# Redesigning a minibinder against molybdenum cofactor guanylyltransferase

The target is molybdenum cofactor guanylyltransferase from Actinomycetes.

Target sequence: MTERRFAGIVLAGGSARRLSGVDKPELRVGGISLLGRAVEALAGADPVVVCGPRRPGYDTVVWTREAVPGAGPVAALAAGLEAVGDAELVVLLAADLPGIRRSTVDRLRSTVVDTDGAVLVDATGERQWLVSAWRTAALRGAMPERPENASLRRTLGGLRIAEVPAEPGESDDIDTPEDLEKHR

Starting binder sequence: QPLTPEELRDELQILAFYIETYFRRAGGPSPSSLKPEYRAELERKAAEHPAMRAFYERYLREAA

Predicted complex (target, then binder):
Amino acid sequence: MTERRFAGIVLAGGSARRLSGVDKPELRVGGISLLGRAVEALAGADPVVVCGPRRPGYDTVVWTREAVPGAGPVAALAAGLEAVGDAELVVLLAADLPGIRRSTVDRLRSTVVDTDGAVLVDATGERQWLVSAWRTAALRGAMPERPENASLRRTLGGLRIAEVPAEPGESDDIDTPEDLEKHR
Amino acid sequence: QPLTPEELRDELQILAFYIETYFRRAGGPSPSSLKPEYRAELERKAAEHPAMRAFYERYLREAA
Repeated sequence: MTERRFAGIVLAGGSARRLSGVDKPELRVGGISLLGRAVEALAGADPVVVCGPRRPGYDTVVWTREAVPGAGPVAALAAGLEAVGDAELVVLLAADLPGIRRSTVDRLRSTVVDTDGAVLVDATGERQWLVSAWRTAALRGAMPERPENASLRRTLGGLRIAEVPAEPGESDDIDTPEDLEKHR
Repeated sequence: QPLTPEELRDELQILAFYIETYFRRAGGPSPSSLKPEYRAELERKAAEHPAMRAFYERYLREAA
């Protein structure tokens, strides 16, 4: 049986215009950057596309950016889709997930059978649009002509979606020092 | 135990994340507007290493 080829898209856009110079995707949790964790979770993807400012140390990824910085996640996704080639599936990840693993990605991919995609659902029942897997053609077909300031929920919510219950920690993100301390 | 240069870089990024978050919560860059518990935490983090203290003190001077 031939395994379905998949690509990865990591949304790693950010604003680093403060005196502090913080670049959240490069914060390290347990010795590995948040961006590095997302890339490792996508082991086996071809290609891995990272949408955001280029950062050193990721020689095997394809870098891209939306035309207008700050145009939002749908614009970044649309830019990433230009680079995924003929991959049958796309796994879509944020770059702030300290608990993301290869097993998370494997479960999402294996769940896309008779649907357009699969989305992780946290313990509160909230869909995690940036922890998801999709048929590439369905994702391309859903892209609006003008993706600026569009929401992922409104863009993708009409597709056929399988929900994947999150295991503990898989949907955690790093937004505050308190979040970081939980994972140190 | 002294930090390696790489470990120090990582700790400075973490300090910067604390600084940025806590000043955002205060509504601006003024140290006097920080809640006492946030100021105490920043001072504690900065005291972990001379380079971290120097970074924090420089930030305070430039933010003022």

All structures and outcomes here are computed predictions, not laboratory measurements.

## I14Y/M52Y

The starting design is the first template, the design that receives the substitutions. Its I14, on helix 1, rests against target L180, while M52, on helix 3, has no steady target contact.

With tyrosine at both positions, predicted binding is much weaker, and no reliable complex emerges. Tyrosine may be too bulky beside L180, though M52Y could also disturb the binder's fold.

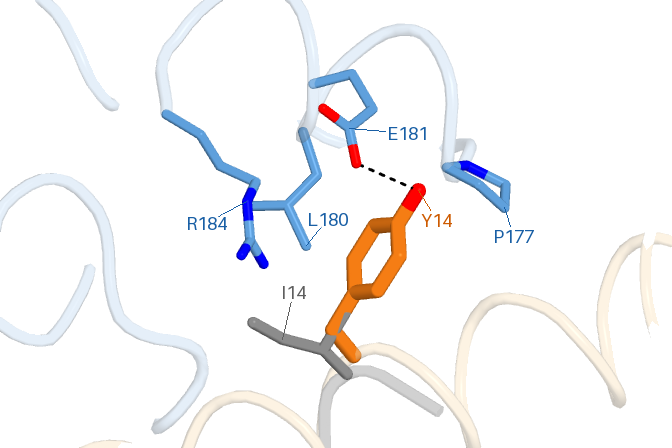
I14Y beside target P177, L180, E181 and R184, with the old side chain gray, the new one orange and target residues blue. In every panel, a dashed line is a polar contact in that particular model; the description keeps to bonds found in a majority of the models.

## Y18H/E20Y

Binder Y18 lies against target P177 and hydrogen-bonds to target E181. Binder E20 forms a salt bridge with target R18.

This variant scores far below the template and has no dependable binding mode. Tyrosine cannot replace the negative charge, and the shorter histidine may not reach E181, so either change could be responsible.

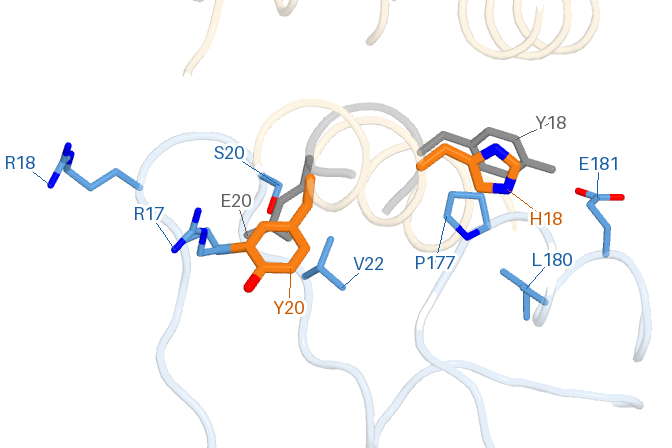
Y18H/E20Y, with target residues including R18, P177 and E181.

## I14L/E48A

Binder I14, touching target L180, becomes its isomer leucine. E48, on helix 2 and without lasting target contact, becomes alanine.

Predicted binding is stronger, and this becomes the template. L14 reaches target P177 and E181 as well as L180. Binder Q13 gains contacts with target E26 and L27, and binder D10 with target R184, although binder R25 loses its salt bridge to target E178. Leucine's different branching plausibly fits the target helix better, but a contribution from E48A cannot be excluded.

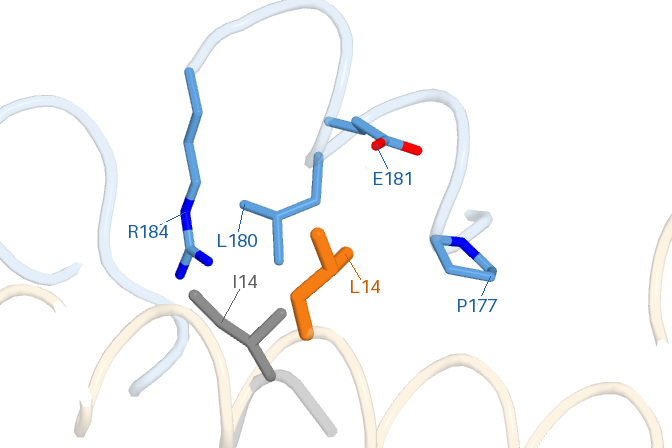
I14L beside target P177, L180, E181 and R184.

## E11H/A16V

On helix 1, binder E11 grazes target R184, and A16 sits against target S20.

The pair is computed to be highly unfavorable, leaving the binder's placement uncertain. Valine may crowd the target loop and is less suited to helices than alanine, while histidine removes a negative charge near an arginine.

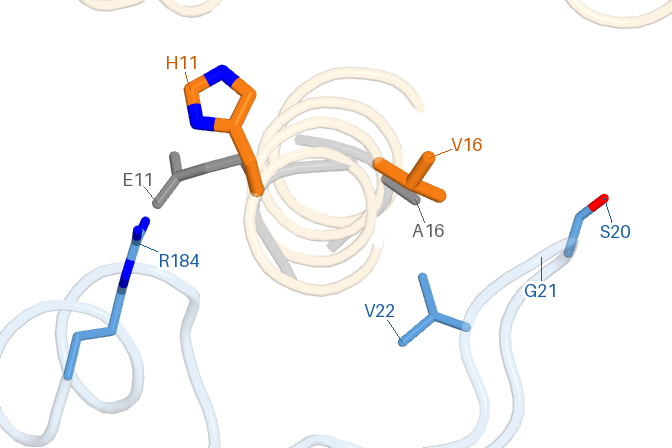
E11H/A16V with target S20, G21, V22 and R184.

## Q13L/F17G

Binder Q13 hydrogen-bonds to target R184 and the backbone of target E26 and R28. Binder F17 nestles among target V22, L27, I174, T176, P177 and L180.

The variant is predicted to bind far more weakly, with no credible docked structure. Leucine's side chain cannot form hydrogen bonds, and glycine leaves a largely hydrophobic pocket empty. Both losses probably matter.

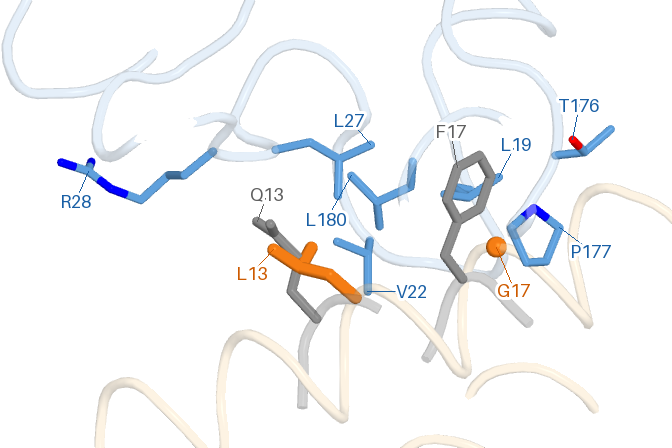
Q13L/F17G, with target residues including V22, L27, R28 and L180.

## R9E

This substitution reverses the charge of binder R9, which sits on helix 1 near the similarly positive target R28.

It scores above the template and is carried forward. E9 makes no persistent target contact, so the likely benefit is relief of repulsion. Elsewhere, binder Y59 picks up target S20, while binder Y22 lets go of target P177 and E178.

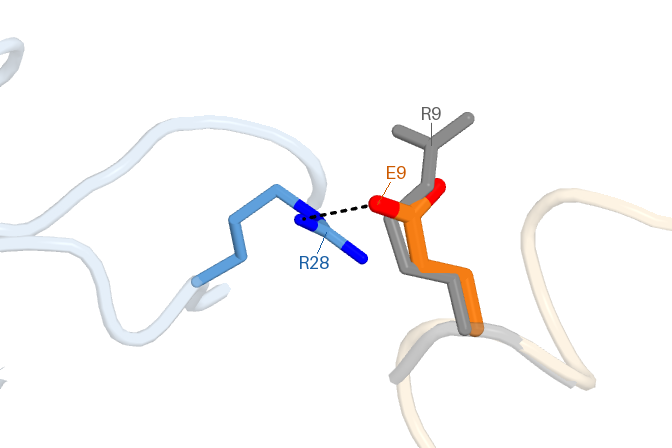
R9E near target R28.

## S32D

Binder S32 lies in a loop and has no regular contact with the target.

With aspartate there, predicted binding is weaker, so the template stays. D32 does not engage the target either. Binder E20 gains a hydrogen bond to target S20, and binder Y22 regains target P177 and E178, but these added contacts do not explain the decline.

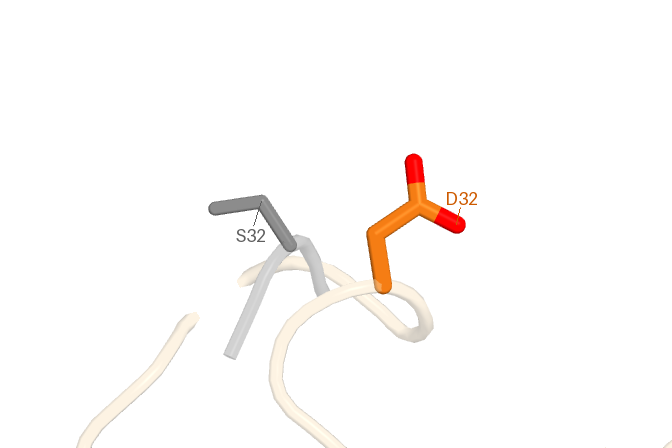
S32D, with the old binder laid onto the new pose and no target residue close enough to draw.

## E9R/H49N

Arginine returns to binder position 9, and the loop residue H49 becomes asparagine. Neither E9 nor H49 consistently touches the target.

The result scores far below the template. R9 now presses against target R28, which fits the idea that like charges are costly here, although H49N may add to the penalty.

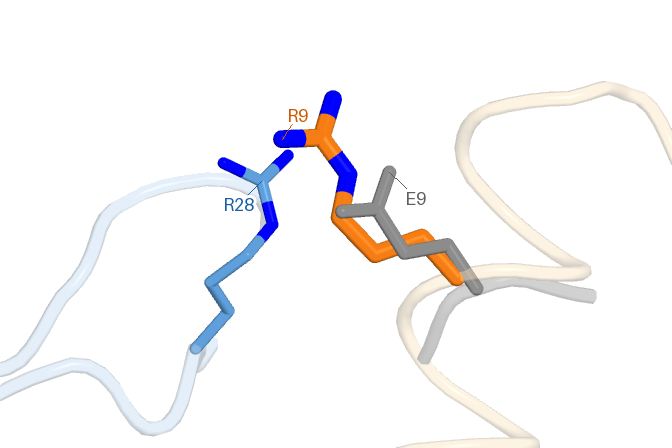
E9R near target R28.

## L15F/S32D

Binder L15, on helix 1, becomes phenylalanine, alongside the loop substitution S32D. Neither old residue has a stable target contact.

The combination is computed to be favorable, and both changes enter the template. Neither new residue engages the target. Since S32D alone was unfavorable, L15F appears to supply the benefit, perhaps through packing within the binder. Binder E20 gains a hydrogen bond to target S20, but it also did so with S32D alone, so that bond is a poor explanation.

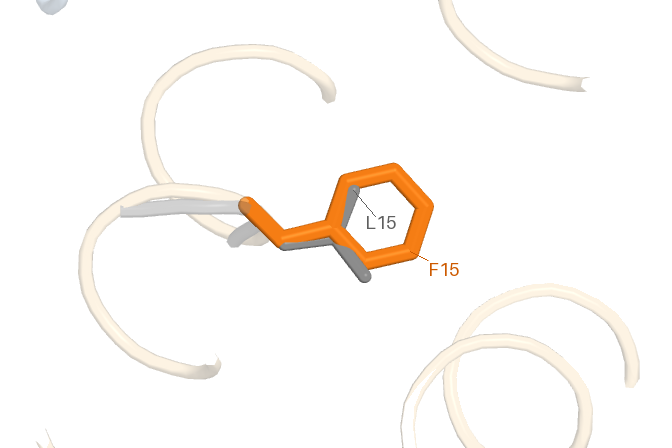
L15F, with no target residue close enough to draw.

## E11D/Q13H

Binder E11 only brushes target R184. Binder Q13 lies against target L27 and hydrogen-bonds to the neighboring backbone and to R184.

Predicted binding is much weaker, and the binder cannot be placed reliably. Histidine is polar, but its rigid ring probably cannot reproduce glutamine's hydrogen-bond geometry. Aspartate at 11 may also weaken the helix.

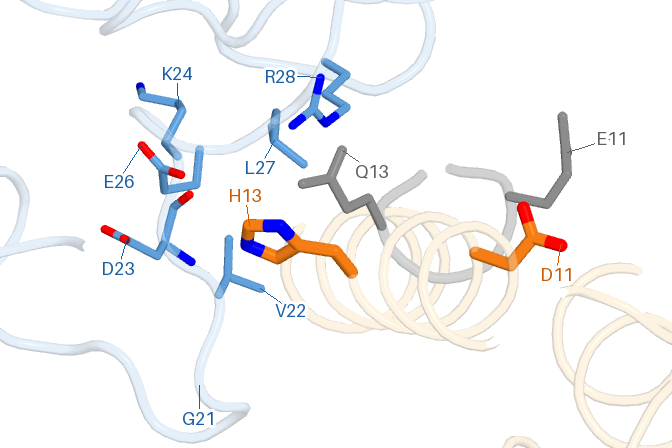
E11D/Q13H, with target residues including E26, L27 and R28.

## L14D

Binder L14, which covers P177, L180 and E181 on a target helix, becomes aspartate.

This single change is computed to be strongly unfavorable, with no trustworthy complex. Aspartate likely gives up hydrophobic packing while bringing a negative charge close to target E181.

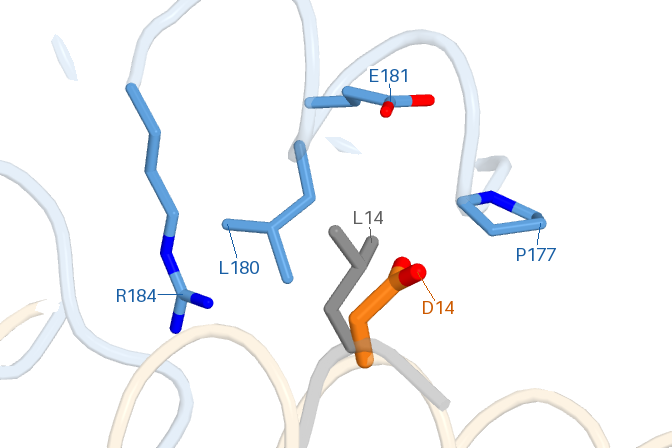
L14D laid onto the earlier design's pose, with target P177, L180, E181 and R184.

## E6S/A16V

Both binder residues make only glancing contact, E6 with target R28 and A16 with target S20 and V22.

The variant is predicted to bind much more weakly. S6 hydrogen-bonds to R28 and V16 still skims the loop, but binder Y59 loses target L19 and S20. Both variants containing A16V fare badly, which suggests valine is a poor fit, though neither tests it alone. Losing an acid near R28 may also hurt.

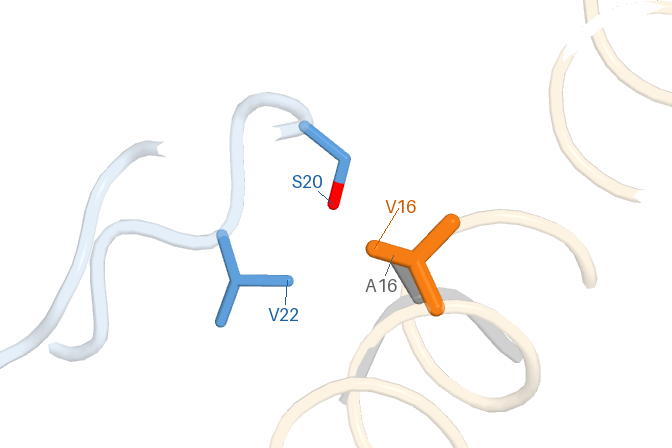
A16V beside target S20 and V22.

## D10L/E20K

Binder D10 forms a salt bridge with target R28 and also contacts target R184. Binder E20 pairs with target R18 and hydrogen-bonds to target S20.

Replacing both scores far below the template and yields no convincing bound arrangement. Neither new side chain can pair with arginine, and lysine probably repels R18.

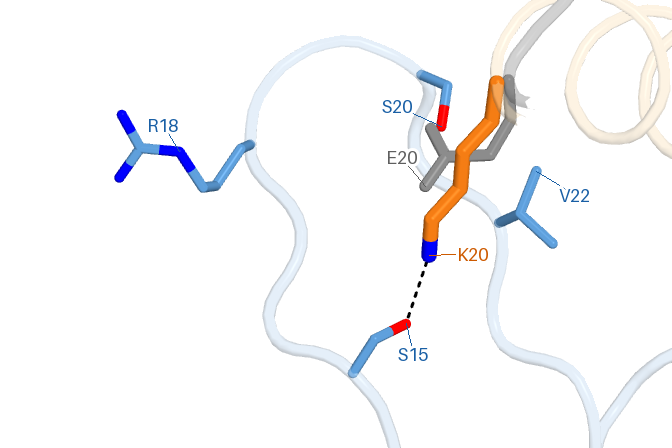
E20K with target S15, R18, S20 and V22.

## A16M/F17Y

Binder A16 lightly touches target S20 and V22, while F17 fills the pocket that includes target V22, L27, I174 and L180.

With both enlarged, predicted binding is far weaker and the docking is uncertain. The pocket may have neither room nor a partner for tyrosine's hydroxyl, or methionine may crowd the adjacent loop.

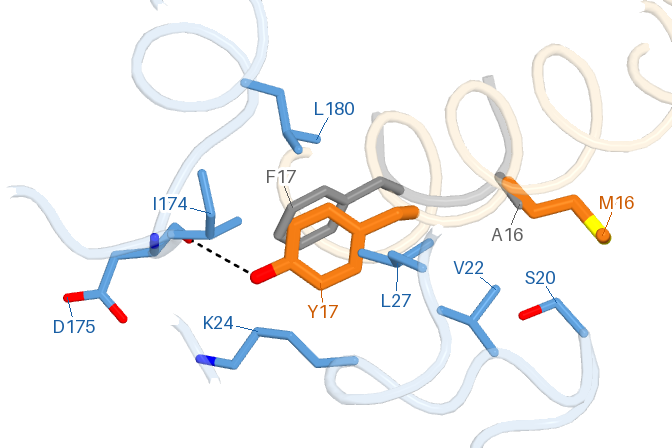
A16M/F17Y, with target residues including S20, V22, L27, I174 and L180.

## E62R

Binder E62, on helix 3, leans on target L19.

Arginine here scores below the template. It makes only faint contact with L19, and binder D10 loses its packing against target R184. Reduced packing may account for the decline, as may added positive charge facing an arginine-rich site.

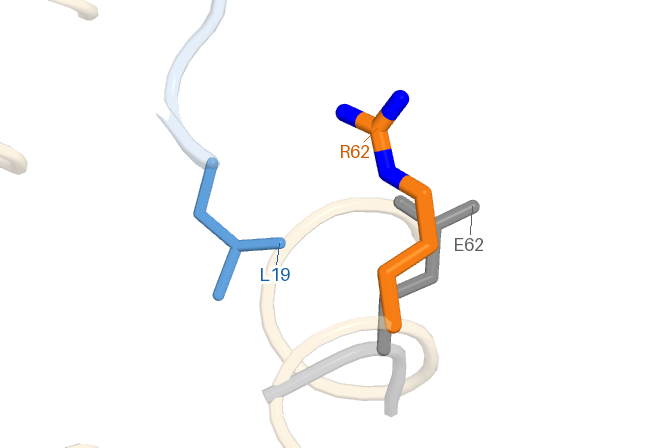
E62R beside target L19.

## Q13D

Aspartate replaces binder Q13, the hydrogen-bond partner of target R184 and of the target backbone at E26 and R28.

The substitution is computed to be very unfavorable. D13 still touches target L27, but those hydrogen bonds vanish, and a restored salt bridge between binder R25 and target E178 does not compensate. Aspartate is probably too short, and it lacks glutamine's hydrogen-bond donor.

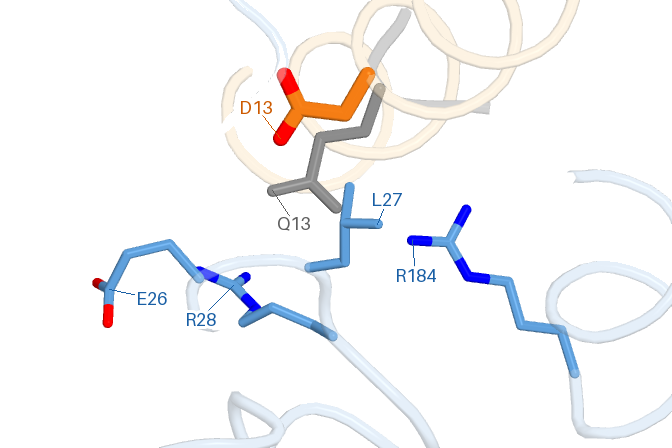
Q13D with target E26, L27, R28 and R184.

## Q13Y

The same binder glutamine, lying against target L27 amid its hydrogen bonds, now becomes tyrosine.

This variant is predicted to bind far more weakly and has no well-defined position on the target. A large ring probably cannot fit where the slender amide meets the backbone.

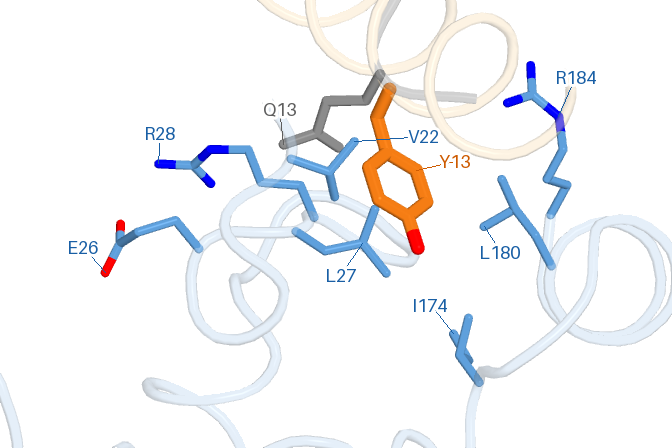
Q13Y, with target residues including E26, L27, R28 and R184.

## The final design: R9E/I14L/L15F/S32D/E48A

The best design is the template established by L15F/S32D. It scores far above the starting binder, and its interface is predicted with confidence.

Final sequence: QPLTPEELEDELQLFAFYIETYFRRAGGPSPDSLKPEYRAELERKAAAHPAMRAFYERYLREAA

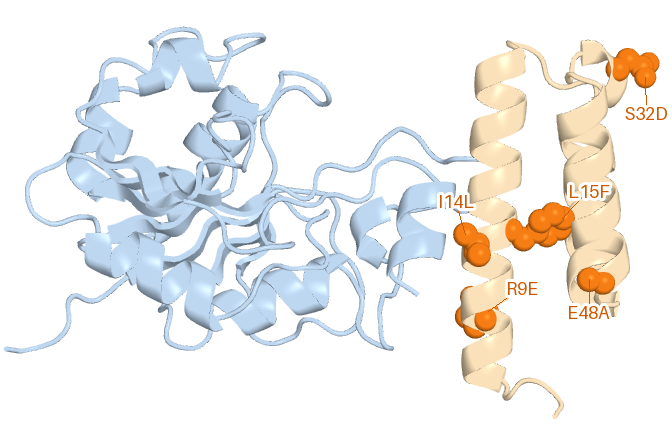
The final complex, with the target pale blue, the binder pale orange and side chains that differ from the start as orange spheres.

## What this target wants

The predictions favor a binder whose first helix presents a hydrophobic center flanked by polar contacts. Binder F17 occupies the pocket around target V22, L27, I174 and L180, and leucine at 14 covers the neighboring target helix. Binder Y18 and T21 rest on target P177, with Y18 also hydrogen-bonding to target E181. Glutamine at 13 appears especially specific, as every variant replacing it scores far lower.

Around this center, the predictions favor acids facing arginines: binder D10 with target R28, and binder E20 with target R18. Glutamate also beats arginine at position 9. On helix 3, Y59 and E62 contact target L19, while F15 seems to help without any steady target contact.

The clearest things to avoid in the binder are aspartate or tyrosine at 13, aspartate at 14, and arginine at 9 or 62. Enlarging A16 or replacing D10, F17, Y18 or E20 also looks unfavorable, although that evidence comes only from paired substitutions.